Interviewer: The target is a bacterial CdiI immunity protein domain-containing protein: MSDVLALLDVFHRARDLVARPGNDFAWSSWRDGDHALEEIDAIILRLQRGEIPARQAMSILFAPTGPMQELSLSSGWGNRFLGLAEEFDAAIGDAP

The starting minibinder is: SFLGFLYSLKEALKKLKEEVSKSDLPEEVKKYKEAALLMAIPFVESVIEAYEGGRSEKWLRKELSLFMEDLEEKIKNFEEEYKRENQ

This is the structural model for those sequences.
Amino acid sequence: MSDVLALLDVFHRARDLVARPGNDFAWSSWRDGDHALEEIDAIILRLQRGEIPARQAMSILFAPTGPMQELSLSSGWGNRFLGLAEEFDAAIGDAP
Amino acid sequence: SFLGFLYSLKEALKKLKEEVSKSDLPEEVKKYKEAALLMAIPFVESVIEAYEGGRSEKWLRKELSLFMEDLEEKIKNFEEEYKRENQ
């Protein structure tokens, strides 16, 4: 069972990291920071409305070799990403 | 120990990157493998930092396994595509 408030907290913290100046998007699947923030903000908006986006749509952002992982490794916050990914797993819960 | 394993893995990846750099592999294959290793080395460093920071060893072992499996699959797929296009 997914925890909407916990998911919202995780995505807000992810957004803060992605929005930081100095991120290196050259090696990321994201075209640039604006496109990355658009994806995250779309999820946050739905969570703020009490909606839970499709599990796969949220999970792909936290995939082990997904775009956020790539960005975190090139930008030096890979350990923080791993913490957020663990917390995401806890917040998303088991499949219904 | 898990930490000892992680340091050994990091050193093995660095050595493998050097071996790829010195290899007779086609340049495109060499560049792809080097890029994958350039991602894998800081990933292992991030796992070390997360473990020392108190994150779950069980969760980190699962994440490490998934990352390495996915990376190995990506490398295998690239090499198969290259062979098909260059035979």

How does it sit?

Designer: Its second helix lies along target residues Gln69, Glu70, Leu73, Gly78, Asn79 and Leu82. The following loop meets the target's acidic Glu86 and Glu87, and the third helix runs from around target Ala85 to the loop bearing Pro64 and Thr65. Every structure and outcome here is computed, with no measurement behind it.

Interviewer: Binder Glu63, in the third helix, rests against target Pro64. What does E63L do?

Designer: It scores far below the start, with no reliable placement on the target. Leucine may be too greasy for this spot, though the original contact doesn't explain so large a drop.

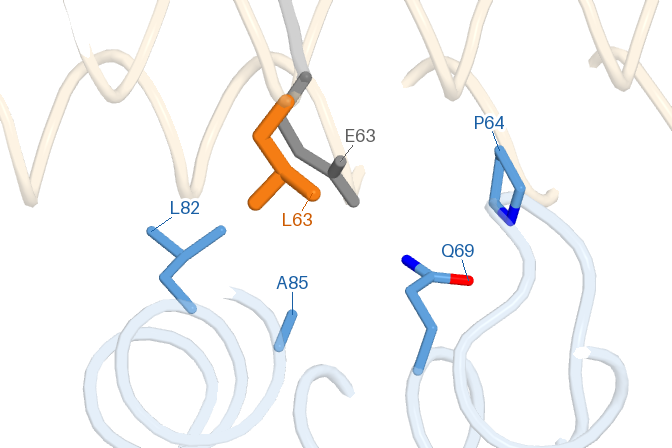
E63L beside target Pro64, Gln69, Leu82 and Ala85, with the old side chain gray, the new one orange and target residues blue. These views use one predicted model apiece and draw its polar contacts as dashes; the text counts only contacts that most of the models share.

Interviewer: And S46L, where the second helix's serine meets target Gly78?

Designer: Predicted binding is sharply reduced, and the pose becomes uncertain. Glycine lets a neighboring helix come very close, so there is probably no room for leucine.

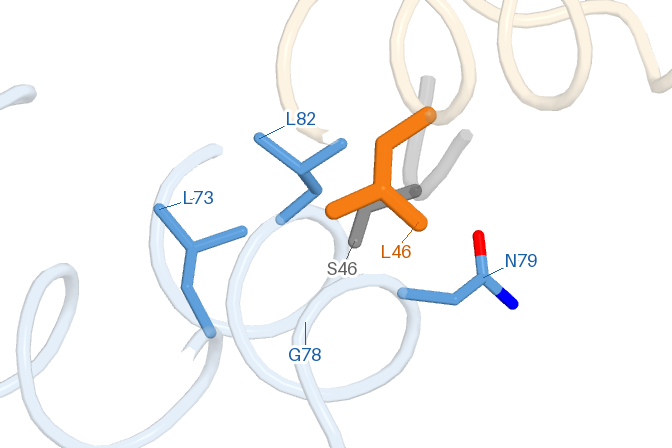
S46L with target Leu73, Gly78, Asn79 and Leu82.

Interviewer: Asp70, in the binder's third helix, touches and hydrogen-bonds to target Thr65. What about D70Y?

Designer: It is predicted to be strongly deleterious. No convincing complex forms, perhaps because a bulky ring cannot reproduce aspartate's short polar reach.

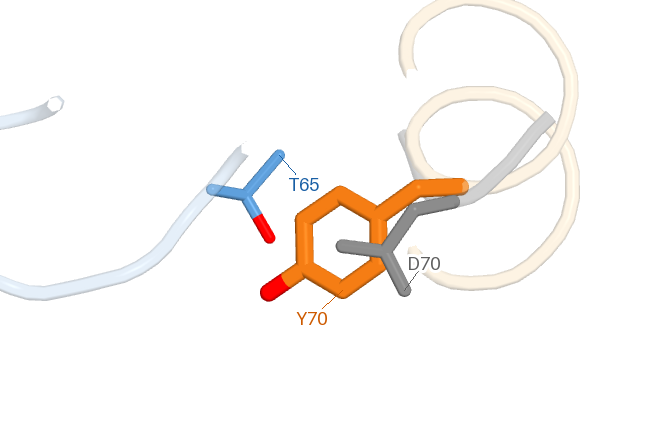
D70Y overlaid on the starting pose, near target Thr65.

Interviewer: A turn along, binder Lys74 also hydrogen-bonds to that threonine. How does K74S fare?

Designer: The modelled interaction gets much weaker, leaving no dependable pose. Serine can hydrogen-bond, but is probably too short to span the gap.

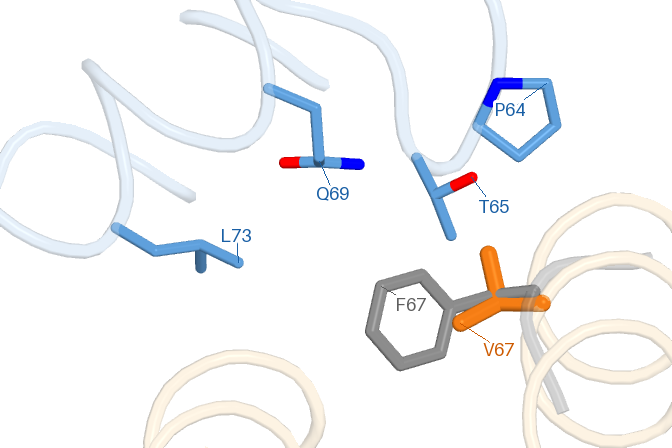
F67V overlaid on the starting pose, near target Pro64, Thr65, Gln69 and Leu73.

Interviewer: Between those variants comes F67V. Binder Phe67, also in the third helix, lies against target Pro64 and Thr65. How do F67V and K74S compare?

Designer: Each scores far below the start, and F67V likewise has no settled placement. Valine presumably leaves a hollow where the ring was, so both edits seem to remove reach toward the same target loop.

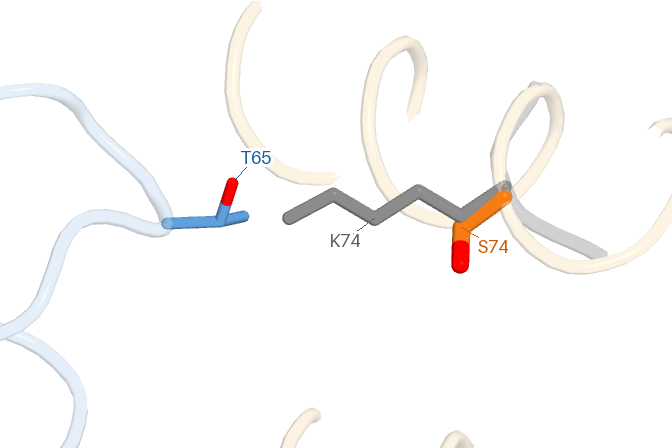
K74S overlaid on the starting pose, near target Thr65.

Interviewer: The binder's loop residue Arg55 touches target Gly83 and forms salt bridges with Glu86 and Glu87. What follows from R55E?

Designer: Predicted binding is greatly reduced, and the binder cannot be placed with confidence. Reversing the charge likely turns attraction to that acidic patch into repulsion.

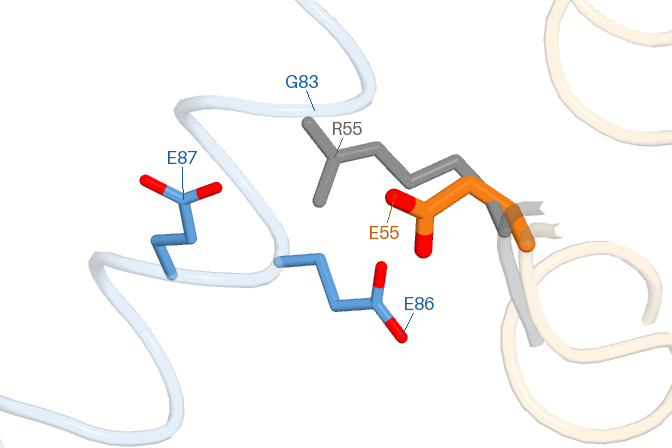
R55E overlaid on the starting pose, near target Gly83, Glu86 and Glu87.

Interviewer: Pro42, in the binder's second helix, only grazes target Leu73. What does P42A do?

Designer: It scores above the start and becomes the current lead. Ala42 sits against Leu73, and binder Leu38 gains contact with target Trp27. Proline disrupts helical hydrogen bonding, so replacing it plausibly lets the helix settle closer.

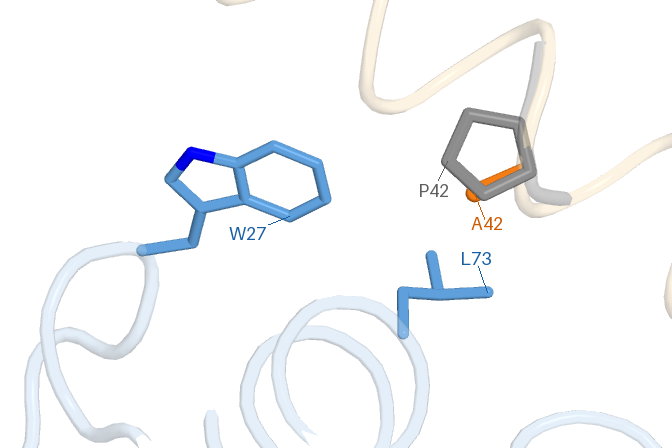
P42A with target Trp27 and Leu73.

Interviewer: Further along that helix, Glu49 leans on target Asn79. What about E49I?

Designer: It falls far below the current lead, with no trustworthy pose. In this design, a polar partner for Asn79 may help hold the binder in position.

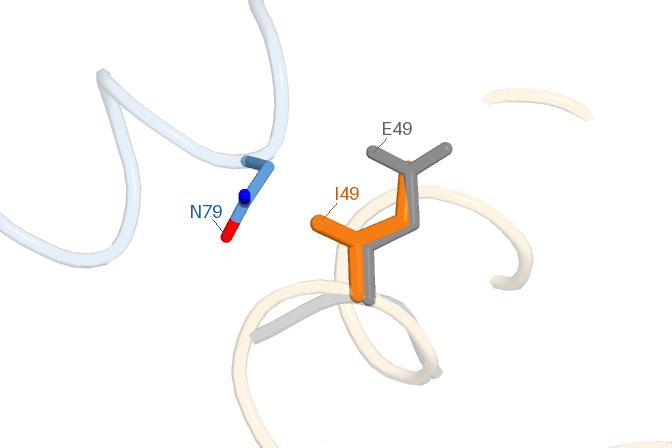
E49I overlaid on the earlier design's pose, near target Asn79.

Interviewer: Ala35, earlier in the same helix, has no consistent target contact. And A35K?

Designer: The modelled interaction gets much stronger, so the edit joins P42A in the current lead. Lys35 lies against target Trp27, although binder Arg55 loses its salt bridge to Glu87. Lysine's long hydrocarbon stem probably covers aromatic surface that alanine cannot reach.

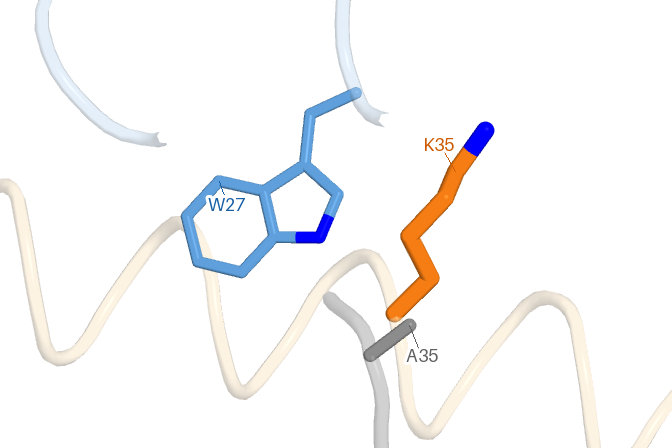
A35K with target Trp27.

Interviewer: Binder Phe43 now contacts target Gln69, Leu73 and Leu82. How does F43P fare?

Designer: It is predicted to be highly deleterious, and no clear docking remains. Proline removes the aromatic ring and probably distorts the second helix, and either could be responsible.

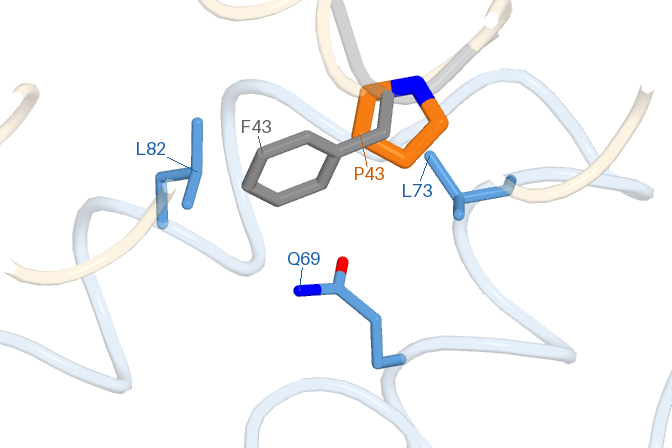
F43P overlaid on the earlier design's pose, near target Gln69, Leu73 and Leu82.

Interviewer: Trp59, in the binder's third helix, covers target Leu82, Ala85 and Glu86 and hydrogen-bonds to Asp89. What about W59F?

Designer: Predicted binding is essentially unchanged, and tryptophan stays. Phe59 keeps the Leu82 and Glu86 contacts but loses the others, while binder Glu63 picks up Leu82. A smaller aromatic ring appears sufficient.

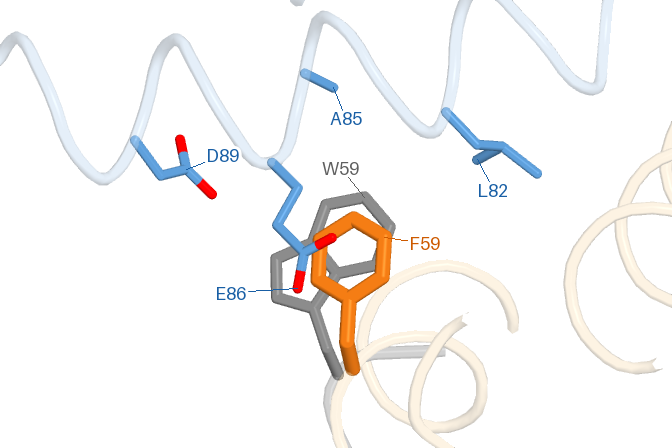
W59F with target Leu82, Ala85, Glu86 and Asp89.

Interviewer: Gly53, at the end of the binder's second helix, makes no lasting contact. What does G53E do?

Designer: Predicted binding is improved, and the edit is carried forward. Glu53 hydrogen-bonds to target Asn79 and forms a salt bridge with Arg80. Binder Arg55 regains its bridge to Glu87, while Phe67 loses target Pro64. The new polar pairing likely secures this end of the helix.

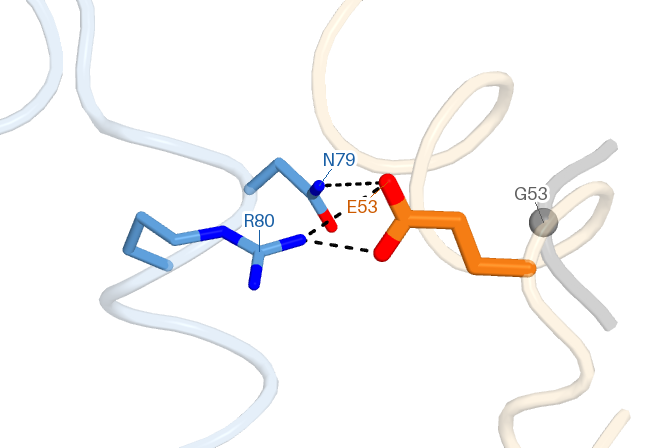
G53E with target Asn79 and Arg80.

Interviewer: With Glu53 engaging target Asn79 and Arg80, what happens in E53M?

Designer: The variant scores below the current lead. Methionine merely brushes Asn79, and binder Glu49 loses its hydrogen bond there, though Phe67 recovers target Pro64. This suggests that glutamate's charge and polarity matter more than its length.

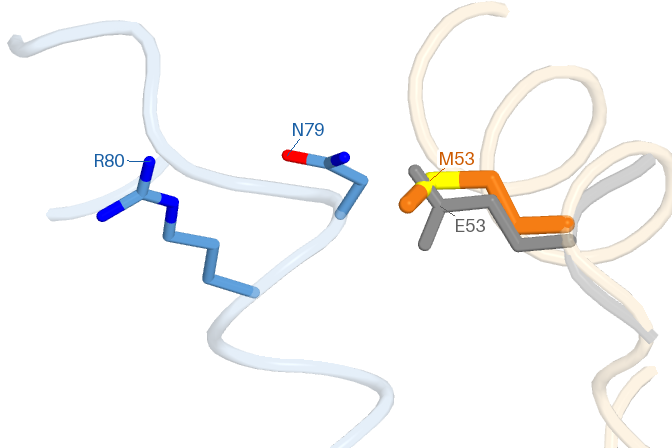
E53M with target Asn79 and Arg80.

Interviewer: In the current lead, binder Glu49 both touches and hydrogen-bonds to target Asn79. How does E49I fare here?

Designer: It is predicted to be neutral, and is not kept. Ile49 still touches Asn79. Binder Phe43, Ala50 and Phe67 gain contacts with target Leu82, Asn79 and Pro64 respectively, while Met39 loses target Leu73 and Glu53 loses its salt bridge. The same edit was very costly before, so Lys35, Glu53 or both may now supply enough support to tolerate it.

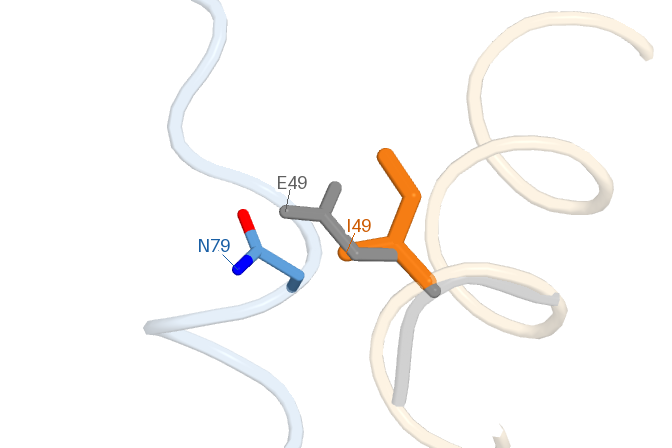
E49I with target Asn79.

Interviewer: Val47, in the binder's second helix, hardly reaches target Leu82. And V47Q?

Designer: It scores about level with the current lead, which stays. Glutamine also just skims Leu82. Binder Glu49 loses its hydrogen bond to Asn79, while Glu63 is no longer close to the like-charged target Asp89. Position 47 seems peripheral to the interface.

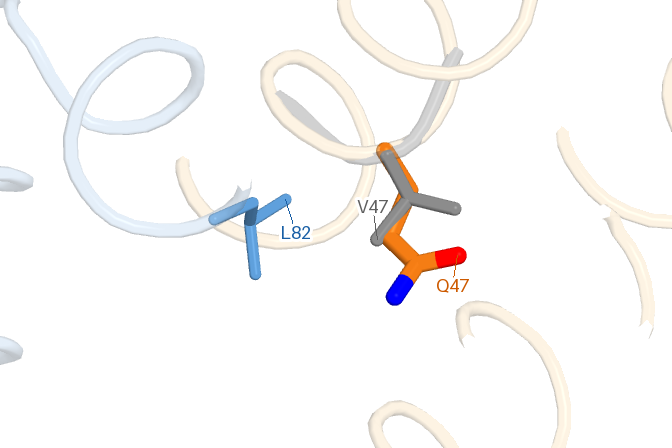
V47Q with target Leu82.

Interviewer: Leu38, in that same helix, rests on target Trp27. What does L38R do?

Designer: The modelled interaction holds roughly steady, so leucine remains. Arg38 also lies against Trp27, and binder Glu49's hydrogen bond to Asn79 is lost. Arginine's long side chain can probably cover the ring much as leucine does.

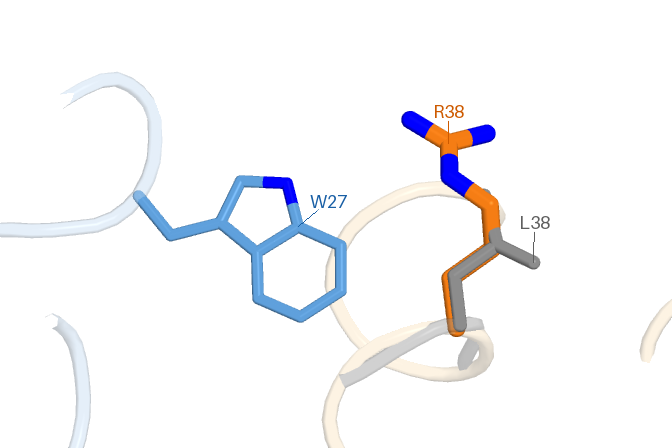
L38R with target Trp27.

Interviewer: Which design ranks highest overall?

Designer: P42A+A35K+G53E, which scores far above the start and has a confidently predicted interface: SFLGFLYSLKEALKKLKEEVSKSDLPEEVKKYKEKALLMAIAFVESVIEAYEEGRSEKWLRKELSLFMEDLEEKIKNFEEEYKRENQ

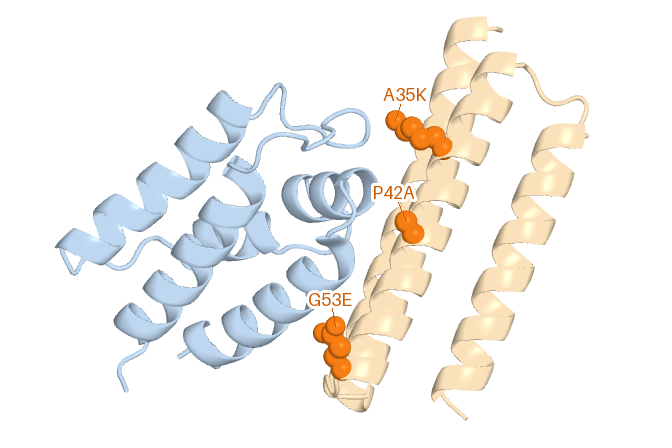
The whole final complex, with the target pale blue, the binder pale orange and the side chains from P42A+A35K+G53E as orange spheres.

Interviewer: What does this target want from a binder?

Designer: Along the binder's second helix, the predictions favor long side chains over target Trp27: lysine at 35, and leucine or arginine at 38. They favor alanine at 42 and phenylalanine at 43 against target Leu73, a small residue at 46 opposite Gly78, and glutamate at 53 for Asn79 and Arg80.

Beyond that helix, they favor arginine at 55 for the target's acidic patch and an aromatic ring at 59 over Leu82. Binder Glu63, Phe67, Asp70 and Lys74 are best retained near the target's Pro64 and Thr65 loop, although each is compared with just one alternative.

Position 47 accepts glutamine, whereas 49 tolerates isoleucine only in the design with stronger predicted binding. The predictions disfavor proline within the second helix, bulky replacements at 46 or 70, leucine at 63, shorter side chains at 67 or 74, and negative charge at 55.